Swaps in an antibody Fv against a Telluria AAA domain protein

The target is an AAA domain-containing protein from the Telluria group: MAKAKKKSSEAAVFIYGPRGVGKTKNAEALMAHYGKSQALDYDHDTKPIPQDAIIFLLEPNPNFPRAIKFEDAMREAGLVE

The starting Fv, with its heavy chain (HC) and light chain (LC) each numbered sequentially: VH: QVQLTESGPGLVAPSQSLSITCTVSGFSDTYLLDHWVRQPPGKGLEWLVVIRYSGKAFYNSALKSRLSISKDNSKSQVFLKMNSLQTDDTAMYYCARADTIEYWGQGTTLTVSS VL: DIELTQSPATLSVTPGDSVSLSCRASQSVDDLLHWYQQKSHESPRLLIKYANELESGIPSRFSGSGSGTDFTLSINSVETEDFGMYFCQQVNNGRFTFGGGTKLEIK

Backbone model:
Amino acid sequence: MAKAKKKSSEAAVFIYGPRGVGKTKNAEALMAHYGKSQALDYDHDTKPIPQDAIIFLLEPNPNFPRAIKFEDAMREAGLVE
Amino acid sequence: QVQLTESGPGLVAPSQSLSITCTVSGFSDTYLLDHWVRQPPGKGLEWLVVIRYSGKAFYNSALKSRLSISKDNSKSQVFLKMNSLQTDDTAMYYCARADTIEYWGQGTTLTVSS
Amino acid sequence: DIELTQSPATLSVTPGDSVSLSCRASQSVDDLLHWYQQKSHESPRLLIKYANELESGIPSRFSGSGSGTDFTLSINSVETEDFGMYFCQQVNNGRFTFGGGTKLEIK
């Protein structure tokens, strides 16, 4: 069988969504899906960005163009339909 | 239904300033990126600027000294100002929305002529 | 700044032909490359995001491939409604740029 490569990026995973959508409630399940060991809320003082983290954003940020919309991340993780 | 509508002056003399408003409807929130993009007649697309819900902006570096962007989240409006207009600023001006620039207005024409 | 070079500038085809449009970046943009269609007198329309993800509502005859610096938009069996301009677009360090475009026209 072919050996599946981990996602090529070892960088943090950015997920965006407004307050109250369930980011904290689902953080552990999202960490498990994306292979991350912690989840943090982004602020201006988060430096350096830990590679082993999910970073939650409140809104899209052009500096993090790979950020995943919360609803899409939940669907990808199998946590919603 | 999502809709973006640009409103601007149409015709402006050289050296004057442009002010254009984008009015957005059909979204339940404004947590999306808002862009301005222009297209000179018969030419390609030129990205100008993006503004976040929070008001922080990222500008086309060649034009930054002449551009400013702001928004009024309570009215779902985005405002573009461009100073020191020249004839080569004549173009269709679009507002657009989302991180992958998914939603576009119909555009408003600016002609810079004496 | 990252430049995007699209080729050819114009592509003349007969409906039913299959075609490929090229976009080349001056440095790697990974897969952060998107494709837009613009028909005459219309606003641009997103076709493909992240090099190869077909946008909802776009016909499956459109596809995208590539990563890094070389990207291709393919149209299997061009239909009459497909004629128009095609632009690639990238984002890097908060800055967005478009390619110069390829005009797809009827032969």

Every structure and outcome here is a computed prediction, and none comes from an experiment.

The first variant is HC R52→Q, in CDR-H2. The arginine lies against target E59, N61 and P62, forms a salt bridge with E59 and hydrogen-bonds to the backbone of target P60. The swap is predicted to be favorable for binding, and it is carried forward. Glutamine gives up the salt bridge and N61 but keeps the other contacts. Elsewhere, HC V50 meets target P62, LC Y50 reaches target K3 and LC D30 pairs with target R66, while HC F58 loses target N63. Probably the shorter side chain lets the loop settle better while still supplying the hydrogen bond.

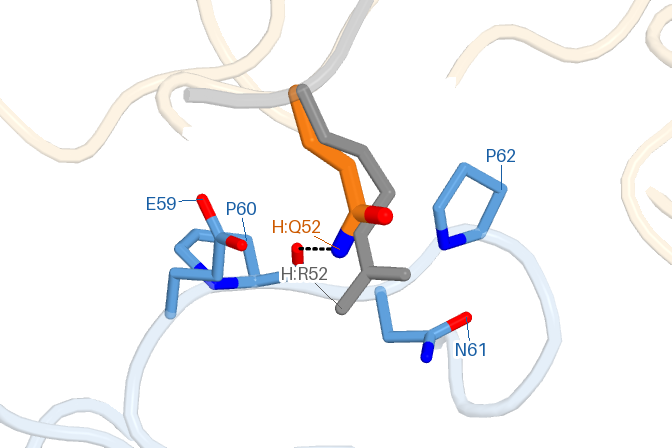
HC R52→Q beside target E59 to P62, with the old side chain in gray, the new one in orange and target residues in blue. Each close-up shows one of several predicted models, with close polar atoms joined by dashes; the text goes by what most predictions agree on, which may be fewer bonds.

Next, HC L33→R comes with HC D99→A. The leucine, in CDR-H1, rests on target P60 and P62, and the aspartate, in CDR-H3, grazes target Y16. Predicted binding is far worse than that of the best design so far. The variant cannot be placed reliably on the target. I suspect a long, charged arginine suits the proline rings poorly, but the swaps cannot be separated.

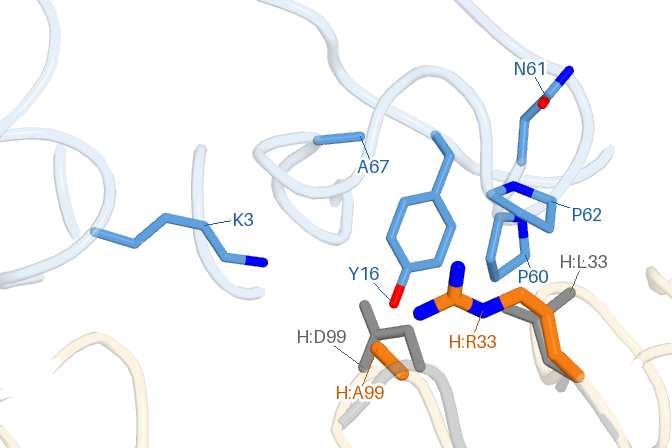
HC L33→R and HC D99→A laid onto the earlier design's pose, near target Y16, P60, P62 and A67.

LC N52→D changes a CDR-L2 residue that has no consistent contact with the target. With it in place, the target is expected to be engaged about as well as before, and the asparagine stays. The aspartate just brushes target K3, and the salt bridge from LC D30 to target R66 disappears. This position seems too peripheral for the added charge to matter much.

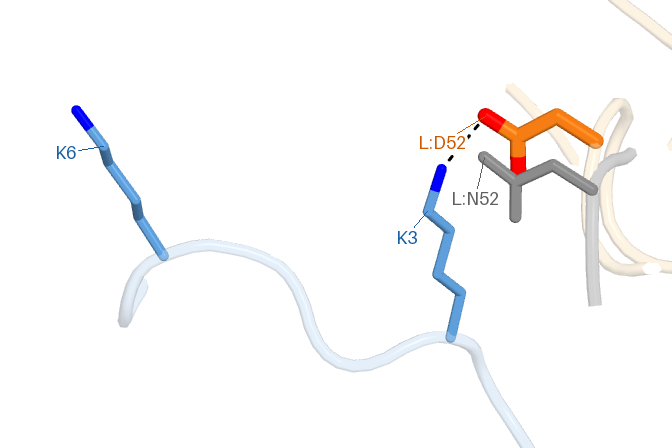
LC N52→D with target K3 and K6.

HC D99→T returns to the aspartate that grazes target Y16. If threonine is introduced here, binding is predicted to improve, so it joins HC Q52 in the best design so far. The threonine sits against target P65, and its methyl group is plausibly a better neighbor for a proline ring than a carboxylate is. LC D30 again loses its salt bridge to target R66, which suggests that this pairing is dispensable.

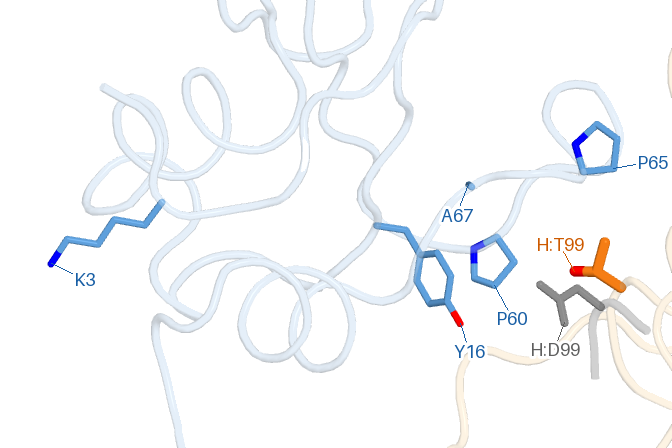
HC D99→T among target K3, Y16, P60, P65 and A67.

HC D29→E is paired with LC G94→S. The CDR-H1 aspartate forms a salt bridge with target K69, and the CDR-L3 glycine hydrogen-bonds through its backbone to target N63. The pair is computed to be unfavorable for binding and is dropped. Glutamate keeps the salt bridge, serine touches and hydrogen-bonds to target P62 and N63, and HC T99 shifts from target P65 to P60. These contacts do not clearly explain the loss.

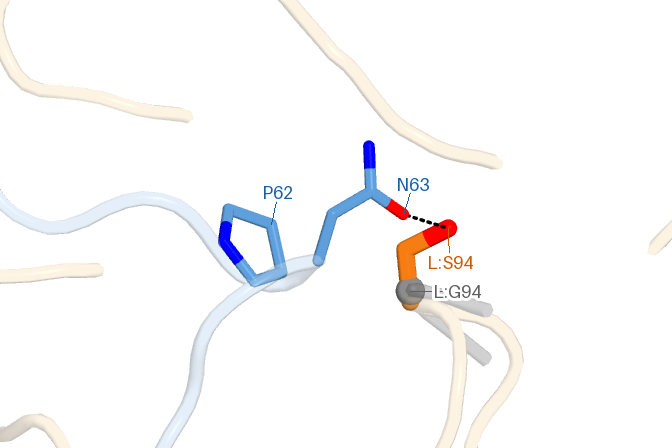
LC G94→S beside target P62 and N63.

LC N93→S shortens a CDR-L3 residue that only skims target N63. Modelled binding after this swap is worse than that of the best design so far. Serine makes glancing contact with target P62 and N63, and LC Y50 picks up target R66. Nothing obvious is lost at the interface, so the asparagine may matter for the shape of its own loop.

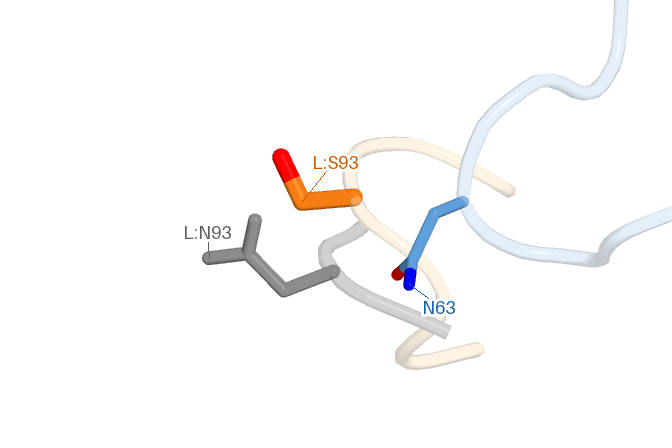
LC N93→S next to target N63.

Another variant combines HC Y53→K with LC F96→L. The CDR-H2 tyrosine uses its backbone to hydrogen-bond to target E59, while the CDR-L3 phenylalanine presses against target P62. With both swaps in place, the target is predicted to be engaged far less well. Lysine preserves the backbone bond, but leucine makes no lasting contact. LC L32 also loses target R66 and LC V91 loses target P65, though LC Y50 gains R66. Removing the aromatic ring probably loosens the light chain's hold, although the lysine may share the blame.

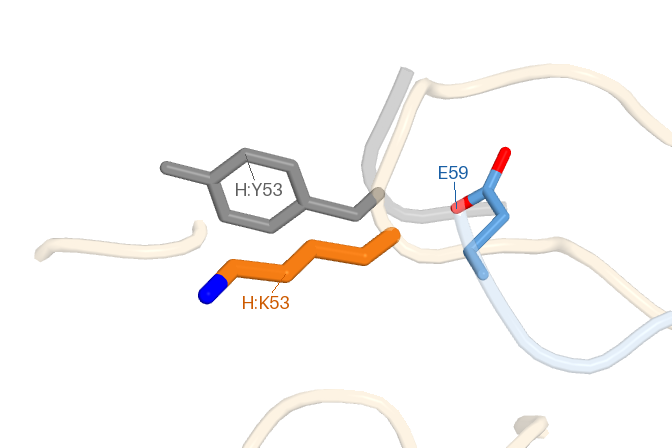
HC Y53→K with target E59.

HC Y31→F and HC V50→Y are tried together. The CDR-H1 tyrosine leans on target P18 and P60, and the CDR-H2 valine touches target P62. If both are introduced, binding is expected to weaken sharply, and no trustworthy arrangement of the complex emerges. Position 31 loses only a hydroxyl, whereas position 50 gains a whole ring, so my guess is crowding at P62. Neither swap is tested alone.

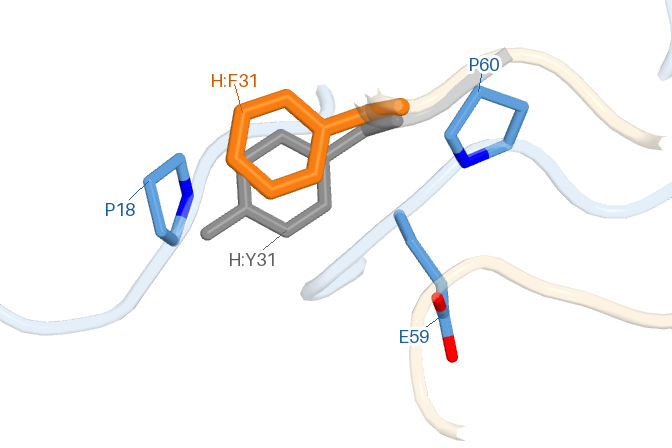
HC Y31→F near target P18, E59 and P60.

HC Q52→R puts the original arginine back, now alongside HC T99. The glutamine contacts target E59 and P62 and hydrogen-bonds to the backbone of target P60. The reversal is predicted to be strongly unfavorable for binding. Arginine recovers the salt bridge to E59 and the contact with target N61, and HC F58 regains target N63. More contacts need not make a better interface: the cost of fitting and desolvating a large charged group may exceed what its salt bridge returns.

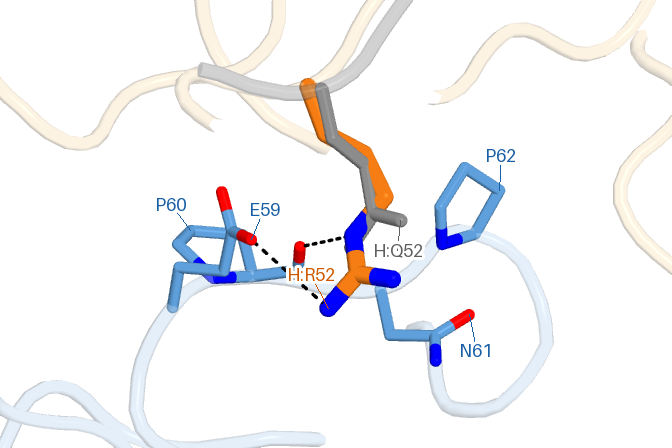
HC Q52→R against target E59, P60, N61 and P62.

LC V91→K replaces a CDR-L3 valine that rests against target P65. Computed binding is far worse than that of the best design so far. The position of the Fv on the target becomes uncertain, so there are no new contacts to read. Most likely this spot suits a compact nonpolar group and cannot accommodate lysine's length or charge.

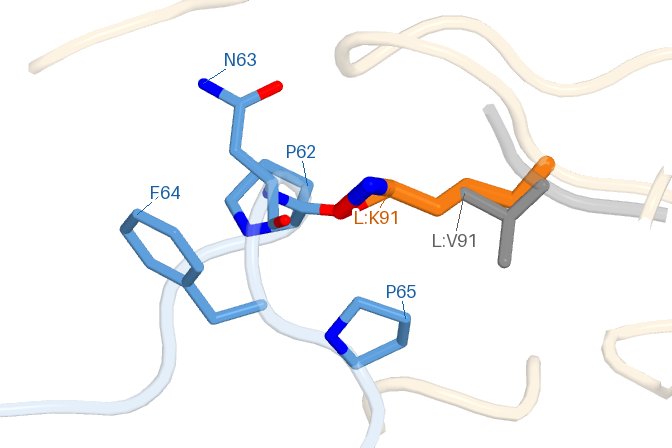
LC V91→K with target P62, N63, F64 and P65.

HC Y31→M is combined with LC Y50→W. The HC tyrosine touches target P18 and P60, and the LC tyrosine, in CDR-L2, hydrogen-bonds to the backbone of target P65. With these in place, the target is predicted to be engaged better, and both are carried forward with HC Q52 and HC T99. Methionine keeps P18 and lets go of P60. Tryptophan trades the hydrogen bond for contact with target P65 and R66. A broad indole is a natural partner for proline and arginine, which could explain the gain, but the credit belongs to the pair.

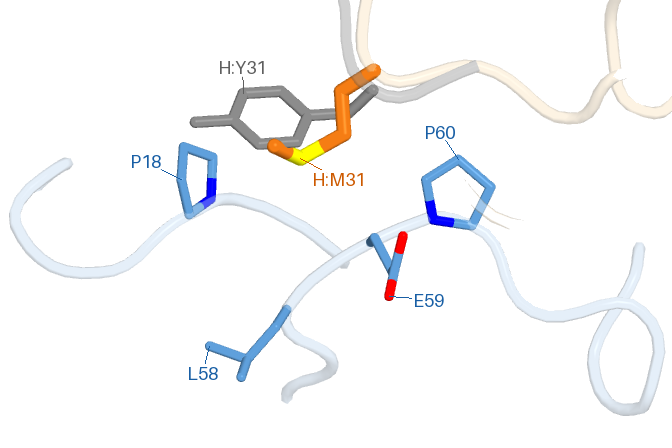
HC Y31→M among target P18, L58, E59 and P60.

HC S54→G comes with LC G94→R. The CDR-H2 serine hydrogen-bonds to target E59 through both backbone and hydroxyl, and the LC glycine now makes a main-chain hydrogen bond with the backbone of target P62. If these swaps are introduced, modelled binding weakens greatly. Position 54 keeps only its backbone bond. The arginine retains the main-chain bond, lies along target P62 and N63 and hydrogen-bonds to N63. The cost could lie in the missing hydroxyl, in lost flexibility at LC 94, or in both.

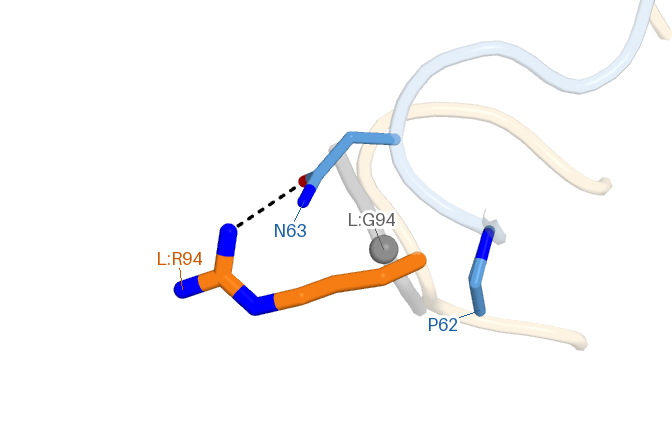
LC G94→R beside target P62 and N63.

HC Q52→E puts an acid in place of the amide that touches target E59 and P62 and bonds to the backbone of target P60. This is predicted to be highly unfavorable for binding. Glutamate still touches E59 and P62, but it cannot donate a hydrogen bond to a backbone carbonyl, and it brings a negative charge close to E59. Since the shape hardly changes, the lost bond and the repulsion are the likely causes.

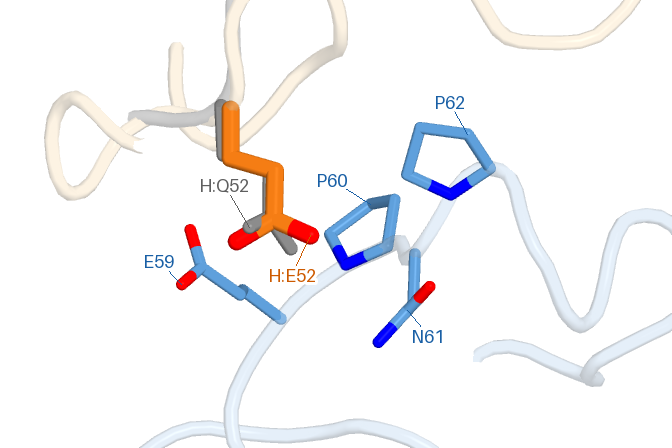
HC Q52→E with target E59 to P62.

HC Y53→F is paired with LC L32→I. The tyrosine bonds to target E59 through its backbone, and the CDR-L1 leucine lies against target P65 and R66. Predicted binding is on par with that of the best design so far, and neither swap is kept. Phenylalanine maintains the backbone bond, while isoleucine holds P65 and loses R66. Unless the effects cancel, neither the tyrosine hydroxyl nor the leucine's reach to R66 seems important.

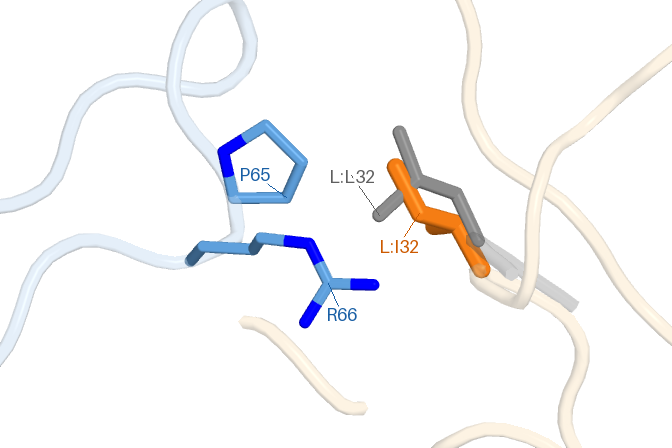
LC L32→I next to target P65 and R66.

HC L33→T and HC S54→D change the leucine that covers target P60 and P62 and the serine that hydrogen-bonds to target E59. With both in place, the target is expected to be engaged far worse, and the prediction settles on no dependable binding geometry. Either swap could be responsible, since threonine offers the prolines less nonpolar surface and aspartate would face the like charge of E59.

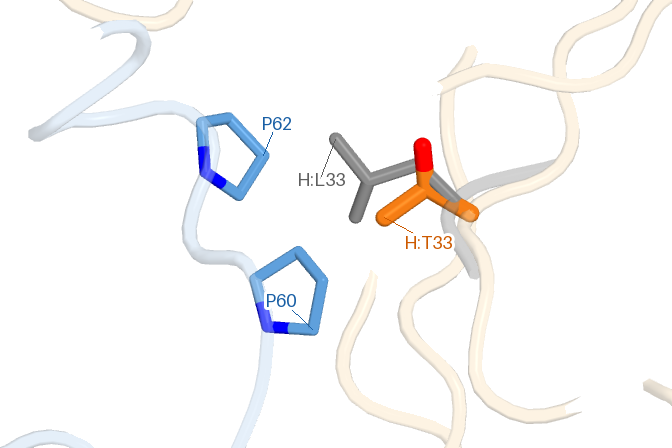
HC L33→T laid onto the earlier design's pose, with target P60 and P62.

HC Y53→Q and LC G94→D both alter residues that bond through their backbones, to target E59 and P62 respectively. If they are introduced, binding is predicted to fall steeply. Glutamine keeps the bond to E59. The aspartate touches P62, but its backbone bond goes to target N63 instead. HC M31 also loses target P18 and HC Q52 loses target P62, which hints that the Fv sits differently across the site.

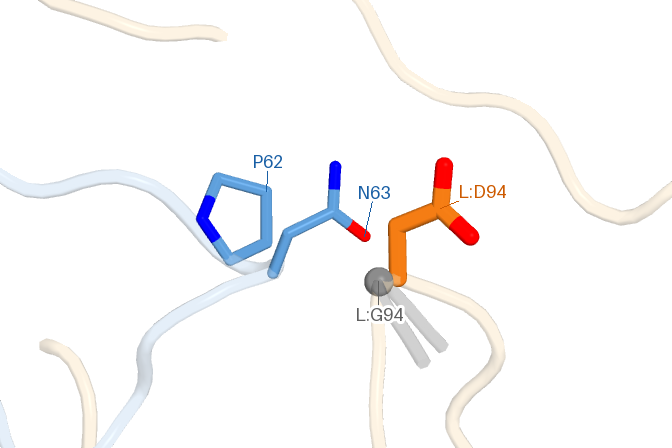
LC G94→D near target P62 and N63.

HC S54→K and LC G94→Y again replace the serine that holds target E59 and the glycine bonded to the backbone of target P62. The combination is computed to be very unfavorable for binding. Lysine keeps the backbone bond and lies against E59, but no salt bridge replaces the hydroxyl's hydrogen bond. Tyrosine contacts target P62 and N63 without the main-chain bond. Added bulk appears to be a poor substitute for these hydrogen bonds.

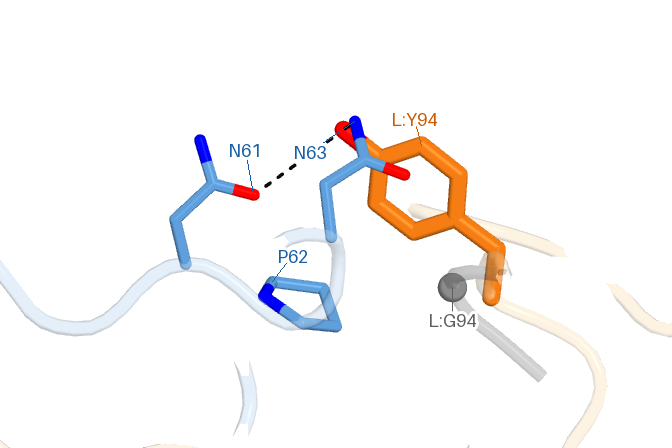
LC G94→Y with target N61, P62 and N63.

HC Q52→V replaces the glutamine that touches target E59 and P62 and bonds to the backbone of target P60. Predicted binding is worse than that of the best design so far, though the drop is smaller than with arginine or glutamate. Valine still touches E59 and P62 but cannot make the hydrogen bond. Taken together, the swaps here suggest that glutamine does best because it supplies that bond without a charge or excess length.

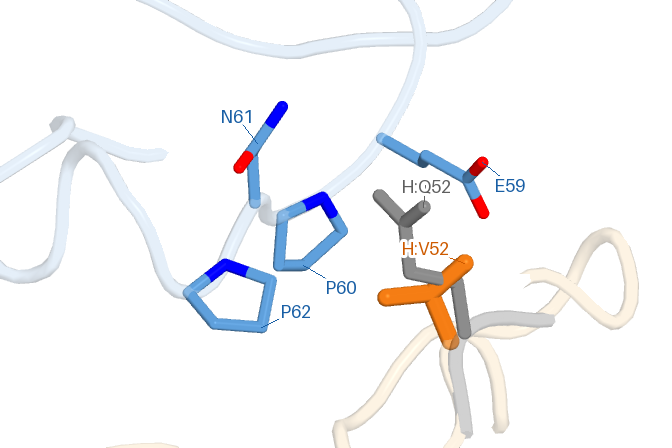
HC Q52→V against target E59 to P62.

The best design overall carries HC Y31→M, HC R52→Q, HC D99→T and LC Y50→W, and is predicted to bind far better than the starting Fv, with a confidently modelled interface. Its sequence is: VH: QVQLTESGPGLVAPSQSLSITCTVSGFSDTMLLDHWVRQPPGKGLEWLVVIQYSGKAFYNSALKSRLSISKDNSKSQVFLKMNSLQTDDTAMYYCARATTIEYWGQGTTLTVSS VL: DIELTQSPATLSVTPGDSVSLSCRASQSVDDLLHWYQQKSHESPRLLIKWANELESGIPSRFSGSGSGTDFTLSINSVETEDFGMYFCQQVNNGRFTFGGGTKLEIK

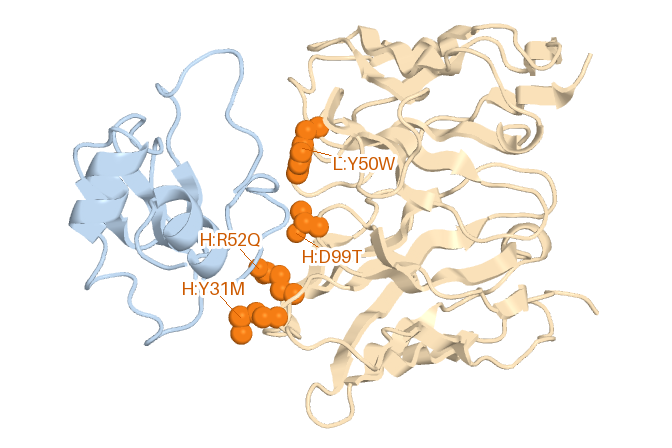
The whole final complex, with the target in pale blue, the binder in pale orange and the side chains that differ from the start as orange spheres.

For this target, the predictions favor a close, largely uncharged fit around the proline-rich loop from E59 to R66. Target P62 is enclosed by HC L33, HC V50, HC F58 and LC F96, with HC L33 also covering target P60. Target P65 is met by compact side chains at HC T99, LC V91 and LC L32 and by the broad ring of LC W50. That tryptophan is favored jointly with HC M31, which lies on target P18.

For the polar contacts, the predictions prefer a neutral hydrogen-bond donor at HC 52, where glutamine reaches the backbone of target P60. They also favor keeping HC S54 on target E59 and glycine at LC 94, although those positions change only in paired swaps, and keeping LC N93 despite its slight contact. The retained salt bridges lie toward the edges, from HC D29 to target K69 and from LC D31 to target R66.

The clearest things to avoid are arginine or glutamate at HC 52 and lysine at LC 91. With less certainty, the predictions also argue against a polar or charged residue at HC 33, a bulky ring at HC 50 and the loss of the ring at LC 96. An extra contact or salt bridge is not enough to justify a swap here, because several variants gain one and are still predicted to bind worse.